F90 is the last residue of the target chain shown here, and its aromatic ring sits beside a surface rich in methionine. The target is a SWIM zinc finger family protein from Bacillales, and the sequence may be only one domain of it. SWIM zinc fingers use cysteines and histidines to hold a zinc ion.

Target sequence: MTNTDMLINSLDRAMMESLKVFRQGSVGSEQNFVVVNHENQDAYEVVVDNGIIQKCTCPHSTHRKAVCKHMLKVSMKMKMDIEQLKRVEF

The binder is a minibinder of 87 residues, and two of its helices face the target.

Starting design: NLNFLSRRLRRRLRRRWRRFKRKMRRKKRRLKRVLDQAQAAAARAAQAARAARLKRQAERIINQMMREALDQDNYRDNNIRRALRAQ

Modelled complex:
Amino acid sequence: MTNTDMLINSLDRAMMESLKVFRQGSVGSEQNFVVVNHENQDAYEVVVDNGIIQKCTCPHSTHRKAVCKHMLKVSMKMKMDIEQLKRVEF
Amino acid sequence: NLNFLSRRLRRRLRRRWRRFKRKMRRKKRRLKRVLDQAQAAAARAAQAARAARLKRQAERIINQMMREALDQDNYRDNNIRRALRAQ
């Protein structure tokens, strides 16, 4: 699966799956969110620092070092642009 | 699970969801074509400016899709919320 295919797939899953975003709070310039998938109850954390989405604790993000559906869902809810996410590769 | 909602509301939400899915499928195909073109152009050094323009186009498509996905989420949530208050 190419980087393009992975990005499009993550975007599709962020749009199509029942993901809910919960804001956990801030420490300094960092903001933390939890994203829960109501279809399987998985929950992962997304870290935002100075308005840039840095990473997620999910396996896709940690093992592939790539943007995941959780990061994209947070960007959707916070009305951020794709340029405000780390790990986006074309 | 939305079984607690009326049949009319469930049908409306399903129709809206199907329209959204069809629209996103078309946008995904367009995005794929633009990204493939950007990658091919980037592999040819003489087309660096074209690759940059295609990349910006892809970013615009993605941002539009993210905005529409938020609007879809809000539409669903607002309708569910209204229905629950009416009970």

In the starting model, binder residues L35 and Q39 (helix 1) and K55, E59 and I62 (helix 2) all touch target F90. Binder W17, F20, K21 and M24 lie against target M15 and M16. Charges matter too: binder K28 pairs with target D12, K32 with D5, and D73 with K73.

Nothing here was measured in a laboratory; structures and binding effects alike are computational predictions. Each variant is built from the working design, the best found so far, and replaces it only if predicted to bind better.

## Positions 39 and 66

Problem: Two changes are made to the starting design: Q to N at position 39, late in helix 1, and M to K at position 66, in helix 2. Q39 rests on target F90, while M66 lies against M76, D81 and I82. Would these changes help or hurt the interaction with the target?

Solution: Help. Binding is predicted to improve plainly, and this variant becomes the working design. N39 now hydrogen-bonds to T4. K66 hydrogen-bonds to S75 and to the backbone of M80, and lies along S75 and M76. Some contacts disappear: L35 leaves I8, and K55 and E59 leave F90. The likely reason is that new polar bonds outweigh the lost contacts, though the two changes can't be credited separately.

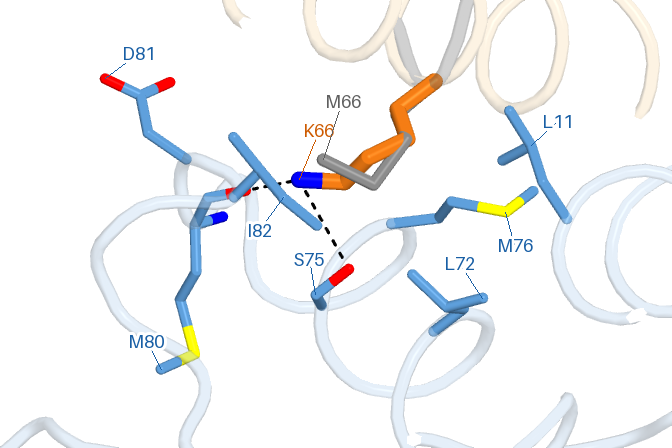
Close-up of M to K at position 66, with the old side chain in gray, the new one in orange and target residues L11, L72, S75, M76, M80, D81 and I82 in blue. The close-ups each come from a single predicted structure, whose polar contacts are dashed; the text counts only contacts that most of the models share.

## Positions 24 and 73

Problem: The changes are M to L at position 24 and D to W at position 73. M24, in helix 1, touches target M15 and M16. D73, in helix 2, forms salt bridges with target K73 and K77. What's the binding outcome?

Solution: A reduction, and a large one by prediction. The model finds no placement it can trust, so new contacts can't be read. Tryptophan has no charge to offer the two lysines, which may contribute, but the pair leaves the blame undivided. The working design stays.

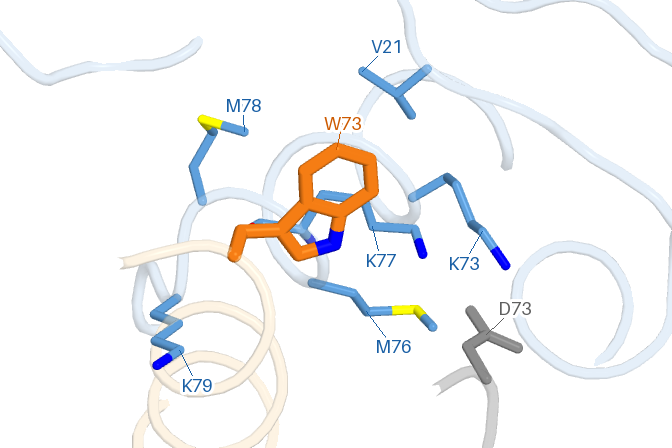
Close-up of D to W at position 73, laid onto the earlier design's pose, with target residues V21, K73, M76, K77, M78 and K79.

## Positions 55 and 59

Problem: Two helix 2 residues are cut back: K to A at position 55 and E to A at position 59. K55 has no steady target contact in the working design. E59 touches target I82 and E83, although its negative charge sits close to that of E83. Is this variant worse at binding than the working design?

Solution: Yes, far worse by prediction, and the pose becomes unreliable. Removing E59 relieves a like-charge clash, yet this brings no visible gain. Alanine's small side chain probably gives up contact with I82 and E83, but K55 changes too, so the cause stays open.

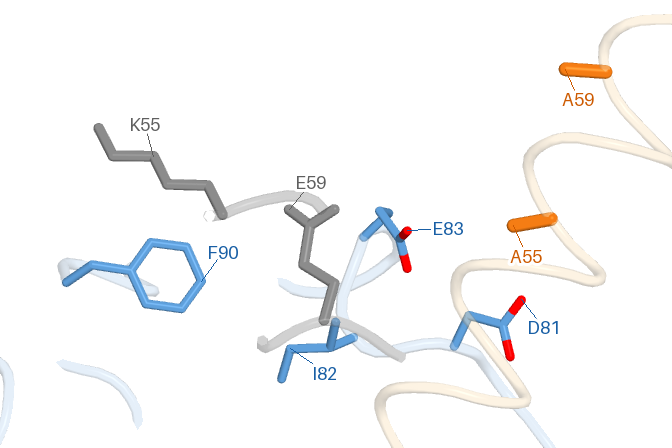
Close-up of E to A at position 59 and K to A at position 55, laid onto the earlier design's pose, with target residues D81, I82, E83 and F90.

## Positions 38 and 61

Problem: The changes are A to Y at position 38, next to N39 in helix 1, and I to M at position 61 in helix 2. Neither A38 nor I61 has a steady contact with the target. Characterise the effect on binding.

Solution: Unfavourable: binding is predicted to suffer badly, and no dependable pose emerges. Since neither original residue touches the target, the contacts don't explain the loss, and nothing here shows which change is responsible.

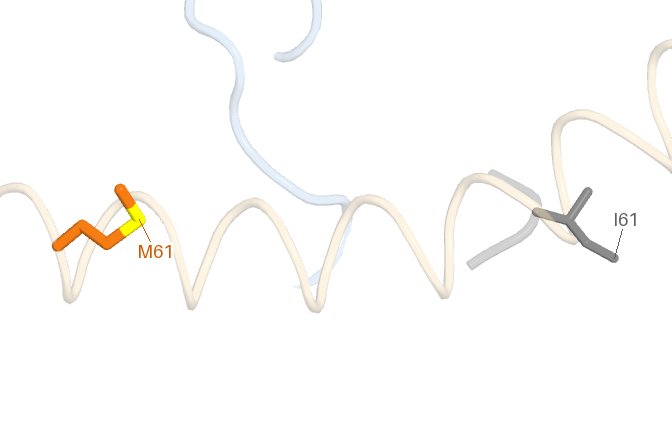
Close-up of I to M at position 61, laid onto the earlier design's pose, with no target residue close enough to be drawn.

## Positions 55 and 85

Problem: K to A at position 55 returns, now with R to A at position 85, further along helix 2. Neither K55 nor R85 holds a steady target contact. Would you be able to tell me whether these changes damage the interface between this binder and the target?

Solution: Yes, binding likely suffers, and heavily. The model again can't place the variant with confidence. Two positive charges are gone, but with no contacts to either residue, the interface gives no clear reason.

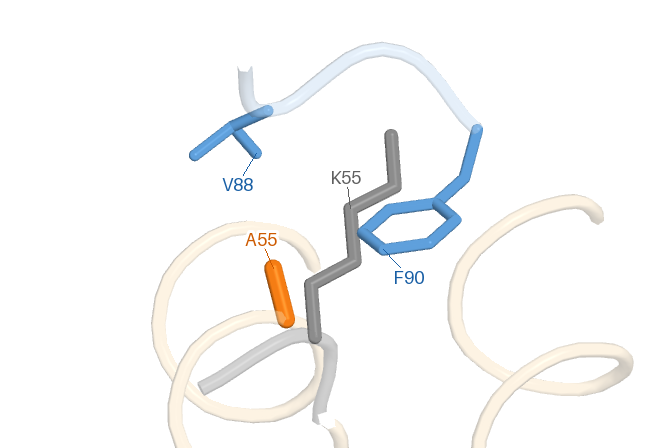
Close-up of K to A at position 55, with target residues V88 and F90.

## Positions 32 and 70

Problem: The changes are K to V at position 32 in helix 1 and L to W at position 70 in helix 2. K32 forms a salt bridge with target D5 and touches I8. L70 lies against K77 and K79. Would this variant bind the target better or worse than the working design?

Solution: Worse, by a wide predicted margin, with no pose to rely on. Valine is uncharged and can't keep the salt bridge with D5, a plausible cause. The much bulkier side chain at position 70 may matter as well, and the pair doesn't separate them.

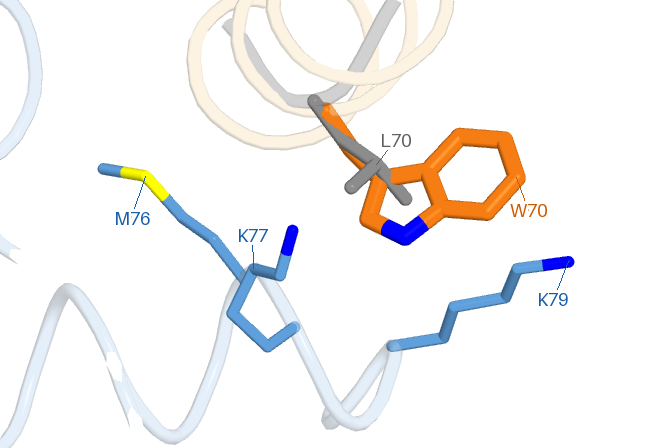
Close-up of L to W at position 70, with target residues M76, K77 and K79.

## Positions 21 and 31

Problem: Both changes fall in helix 1: K to I at position 21 and L to E at position 31. K21 touches target M16, and L31 touches I8. Would these changes help or hurt the interaction with the target?

Solution: Hurt. The predicted loss is large and the pose is no longer dependable. Placing a charged glutamate where leucine met greasy I8 is a likely problem, though K21 changes at the same time and may share in the effect.

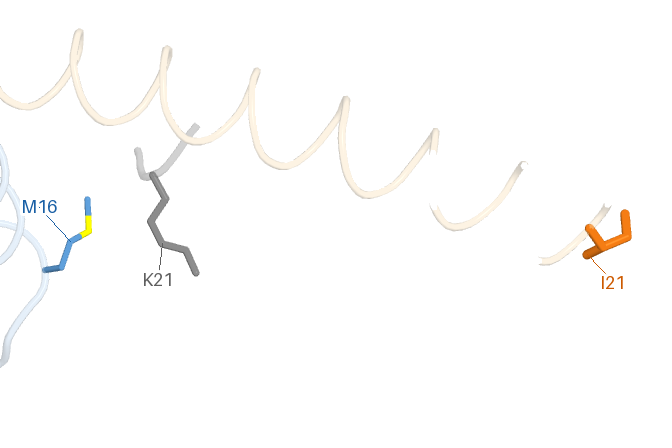
Close-up of K to I at position 21, laid onto the earlier design's pose, with target residue M16.

## Position 55

Problem: K to A at position 55 is now made alone. In the working design K55 has no steady target contact, although its counterpart in the starting design reached F90. What's the binding outcome?

Solution: A reduction, again predicted to be large. A55 makes no steady contact either, so the listed contacts don't account for the result. The comparison is still useful: this change alone is enough for a heavy predicted loss, so the earlier variants that shared it needn't owe their losses to their partner changes.

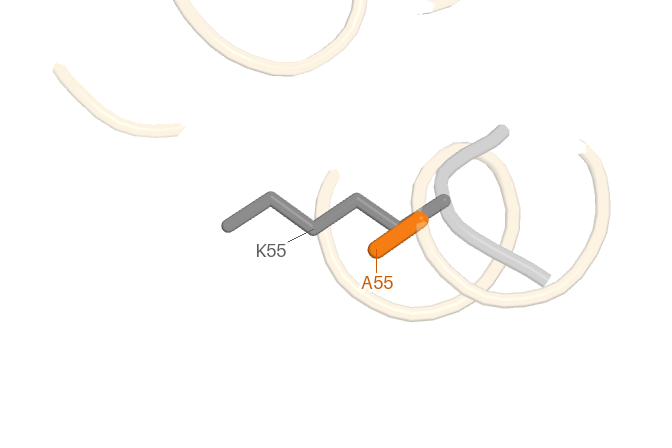
Close-up of K to A at position 55, with no target residue close enough to be drawn.

## Positions 20 and 70

Problem: Two tyrosines go in: F to Y at position 20 in helix 1 and L to Y at position 70 in helix 2. F20 rests on target M15, and L70 on K77 and K79. Is this variant worse at binding than the working design?

Solution: Yes, far worse by prediction, and its placement can't be trusted. Tyrosine keeps an aromatic ring at position 20 but adds a polar hydroxyl, which may suit a methionine surface less well. Position 70 changes as well, so this remains a guess.

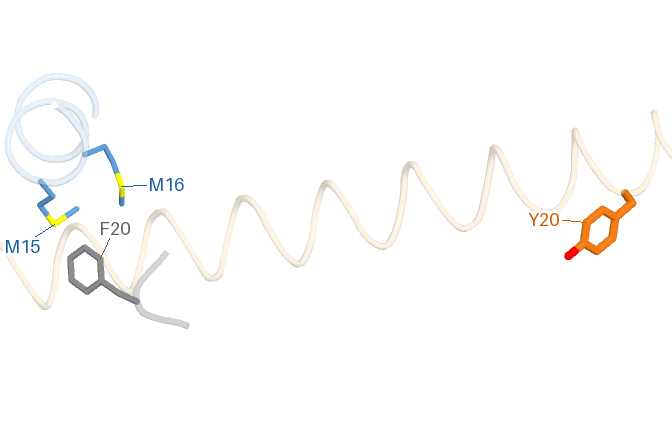
Close-up of F to Y at position 20, laid onto the earlier design's pose, with target residues M15 and M16.

## Position 39

Problem: A single change, N to M at position 39, replaces a polar side chain with a greasy one. N39 hydrogen-bonds to target T4. Characterise the effect on binding.

Solution: Unfavourable: binding is predicted to drop sharply. M39 settles against F90, L35 regains I8, and K55 regains F90, yet the hydrogen bond to T4 is gone. Methionine can't form that bond through its side chain, and the extra greasy contact apparently doesn't make up for it. N39 stays in the working design.

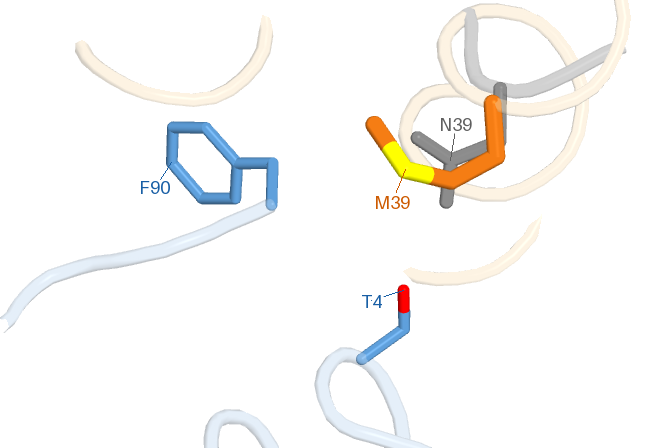
Close-up of N to M at position 39, with target residues T4 and F90.

## Positions 57 and 66

Problem: The changes, both in helix 2, are Q to R at position 57 and K to M at position 66. Q57 has no steady target contact. K66 hydrogen-bonds to target S75 and to the backbone of M80, and lies along S75 and M76. Would you be able to tell me whether they damage the interface?

Solution: Yes, binding likely suffers, and by a lot. M66 lies against M76, D81 and I82, as the starting methionine did, and R67 gains a salt bridge with D81. R57 still makes no steady contact. Losing the hydrogen bonds of K66 is the likeliest reason, with some doubt because position 57 also changes.

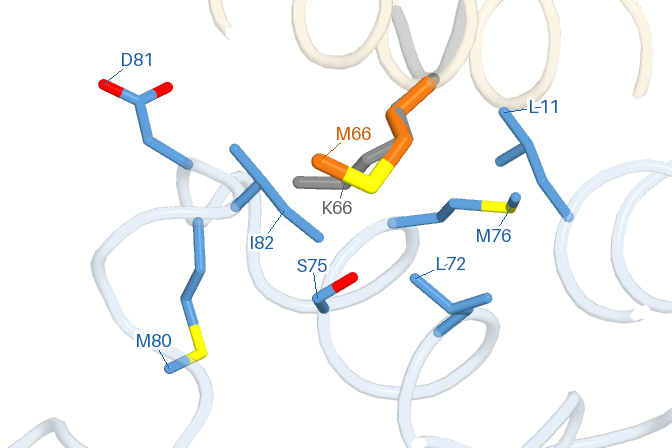
Close-up of K to M at position 66, with target residues L11, L72, S75, M76, M80, D81 and I82.

## Positions 28 and 63

Problem: The changes are K to R at position 28 in helix 1 and N to S at position 63 in helix 2. K28 forms a salt bridge with target D12 and touches I8. N63 hydrogen-bonds to E83 and to the backbone of I82, and touches D81 and I82. Would this variant bind better or worse than the working design?

Solution: Worse, and far worse by prediction, without a trustworthy pose. Arginine keeps the positive charge, so a missing charge isn't the explanation at position 28. Serine is smaller than asparagine and may not reach the same partners, but the variant can't isolate that effect.

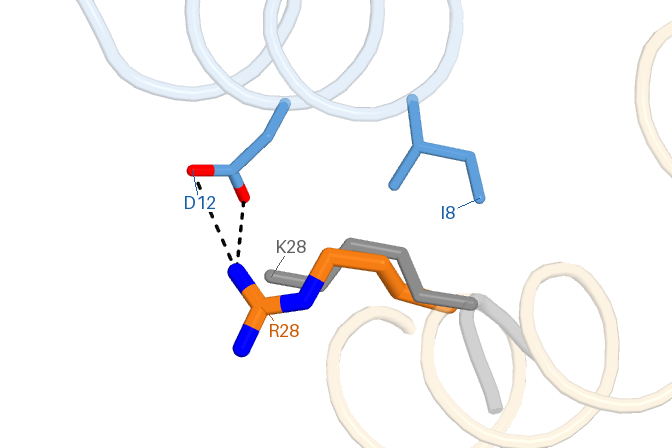
Close-up of K to R at position 28, with target residues I8 and D12.

## Position 66

Problem: K to N at position 66 is made alone, keeping a polar side chain but a shorter, uncharged one. K66 hydrogen-bonds to target S75 and the backbone of M80, and lies along S75 and M76. Would this change help or hurt the interaction with the target?

Solution: Hurt. The predicted loss is large, and the model no longer settles on a dependable pose. Polarity alone seems not to be enough here; asparagine is probably too short to replace lysine's contacts.

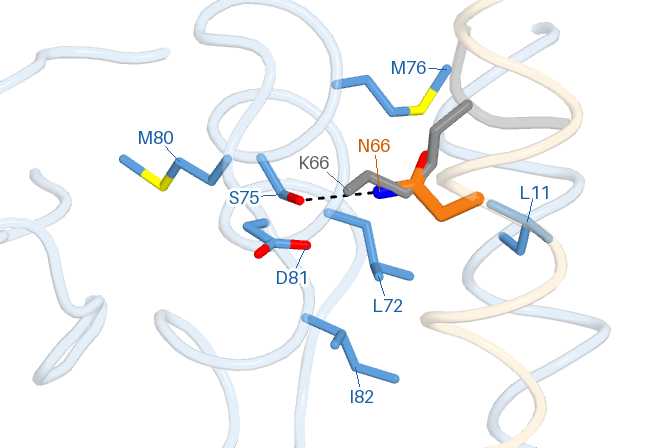
Close-up of K to N at position 66, with target residues L11, L72, S75, M76, M80, D81 and I82.

## Positions 24 and 32

Problem: Two helix 1 changes come together: M to Y at position 24 and K to E at position 32. M24 touches target M15 and M16, while K32 forms a salt bridge with D5 and touches I8. What's the binding outcome?

Solution: A reduction, plain rather than drastic, by prediction. Y24 hydrogen-bonds to D12, both side chain and backbone, and touches D12, M15 and M16. E32 keeps I8 but loses the salt bridge. K55, E59 and I62 gain F90, while F20 and M65 lose M15. Glutamate shares the negative charge of D5, so repulsion may contribute, though the tyrosine can't be cleared.

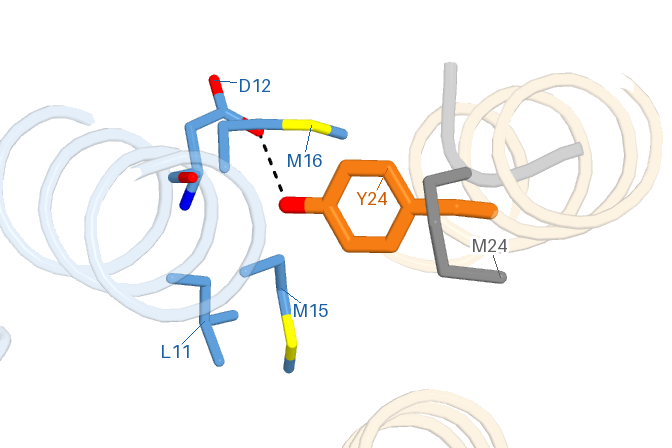
Close-up of M to Y at position 24, with target residues L11, D12, M15 and M16.

## Positions 32 and 70, again

Problem: The changes are K to N at position 32 and L to F at position 70. As before, K32 pairs with target D5 and touches I8, and L70 lies against K77 and K79. Is this variant worse at binding than the working design?

Solution: Yes, far worse by prediction, and the pose is unreliable. Asparagine is polar but uncharged, so it can't form a salt bridge with D5. That may be part of the cause, but the new ring at position 70 is equally open to suspicion.

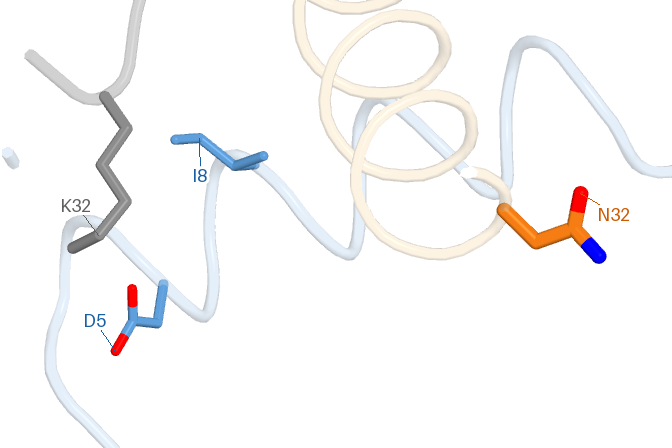
Close-up of K to N at position 32, laid onto the earlier design's pose, with target residues D5 and I8.

## Positions 24 and 31

Problem: M to Y at position 24 returns, this time with L to I at position 31. M24 touches target M15 and M16; L31 touches I8. Characterise the effect on binding.

Solution: Unfavourable: binding is predicted to suffer greatly. Y24 again hydrogen-bonds to the side chain and backbone of D12 and touches D12, M15 and M16. I31 has only a marginal contact with L11, E59 gains F90, and F20 and M65 lose M15. Isoleucine is as greasy as leucine but shaped differently, which may explain the lost I8 contact; the share owed to each change is unknown.

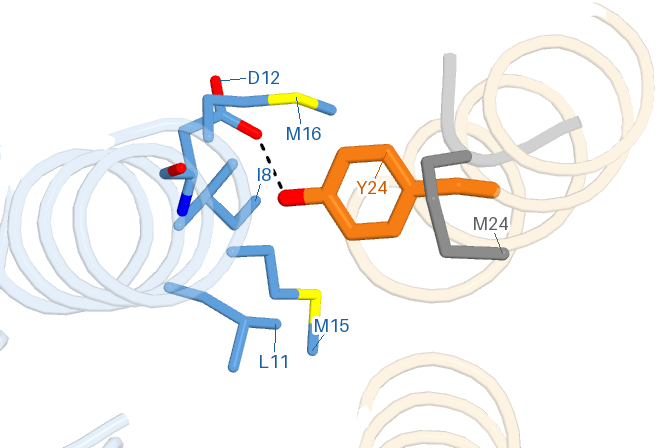
Close-up of M to Y at position 24, with target residues I8, L11, D12, M15 and M16.

## Position 35

Problem: One change is made in helix 1, L to E at position 35. L35 touches target T4 and F90. Would you be able to tell me whether it damages the interface between this binder and the target?

Solution: Yes, binding likely suffers, with a large predicted loss and no dependable pose. The change stands alone, so the loss belongs to it. A charged glutamate is probably a poor neighbour for the aromatic F90.

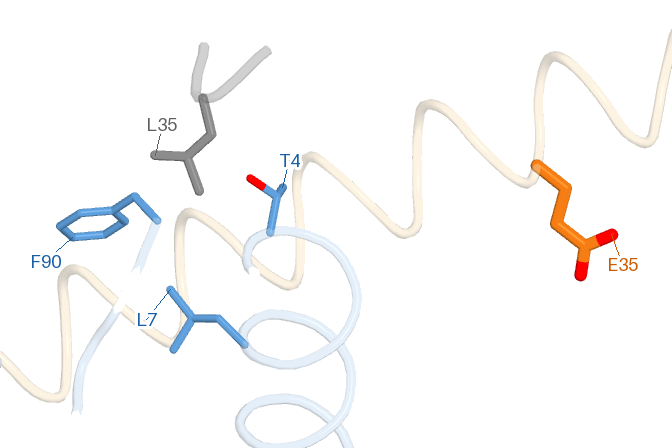
Close-up of L to E at position 35, laid onto the earlier design's pose, with target residues T4, L7 and F90.

## Positions 17 and 66

Problem: The changes are W to L at position 17, early in helix 1, and K to F at position 66 in helix 2. W17 touches target M16. K66 hydrogen-bonds to S75 and the backbone of M80, and lies along S75 and M76. Would this variant bind better or worse than the working design?

Solution: Worse, and far worse by prediction, with no pose worth reading. Phenylalanine's side chain can't form the hydrogen bonds that lysine makes, a likely factor. The loss of the large tryptophan may add to it.

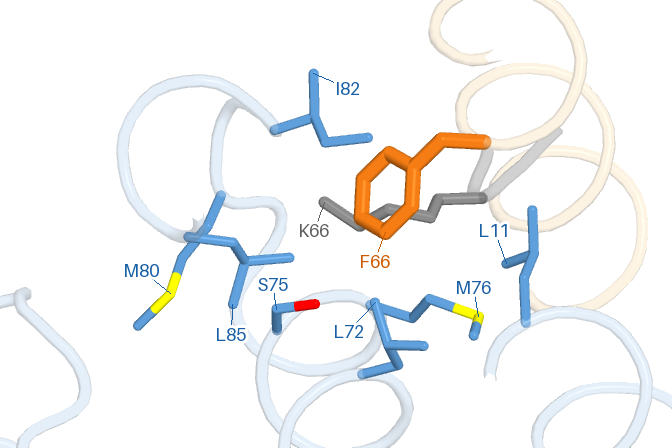
Close-up of K to F at position 66, with target residues L11, L72, S75, M76, M80, I82 and L85.

## Position 38

Problem: A to Y at position 38 returns, this time without any change at position 61. A38 has no steady target contact. Would this change help or hurt the interaction with the target?

Solution: Help, and by a large predicted margin; this variant becomes the working design. Y38 lies against F90, and K55 and I62 gain F90 too. Contact between two aromatic side chains is a likely reason. The earlier failure with I to M at position 61 therefore can't be laid on the tyrosine alone; the methionine, or the combination, is suspect.

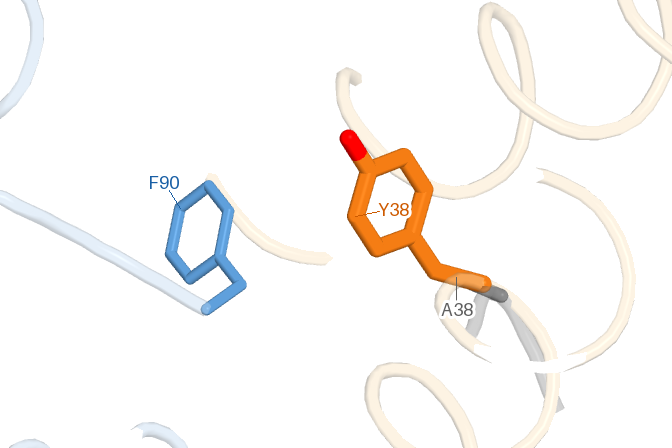
Close-up of A to Y at position 38, with target residue F90.

## The best design overall

The best design carries N39, K66 and Y38, and is predicted to bind far better than the starting design.

Final design: NLNFLSRRLRRRLRRRWRRFKRKMRRKKRRLKRVLDQYNAAAARAAQAARAARLKRQAERIINQMKREALDQDNYRDNNIRRALRAQ

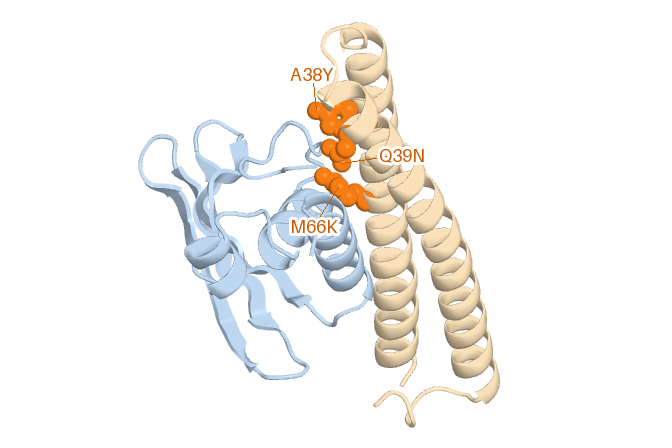
The whole final complex, with the target in pale blue, the binder in pale orange, and the side chains that differ from the start as orange spheres.

## What this target wants from a binder

The predictions favor a binder that meets F90 with greasy and aromatic side chains and satisfies the polar groups nearby. Position 38 wants tyrosine, which added contact with F90. Position 35 wants a greasy residue such as leucine; glutamate failed there on its own. Position 39 favors asparagine, which reaches T4 and, in the final model, the backbone of F90. Methionine there touched F90 but was still predicted to bind far worse.

Position 66 favors lysine, long enough to bond with S75 and the backbone of M80. Asparagine failed there alone, and methionine and phenylalanine failed in company. Keep lysine at position 55 as well: alanine alone was costly, for reasons the contacts don't show.

Other lessons are less certain, because the changes came in pairs. Lysine at position 32 suits D5, and every variant that replaced it lost ground. At positions 17, 20 and 24, the existing W, F and M suit the methionines M15 and M16; tyrosine at 24 gained bonds to D12, but both variants carrying it were predicted to be worse. Leucine at 31 and 70, lysine at 28, asparagine at 63 and aspartate at 73 are also best left alone until tested singly.

Above all, avoid trading a well-placed polar bond for more greasy contact, or putting a negative charge beside F90.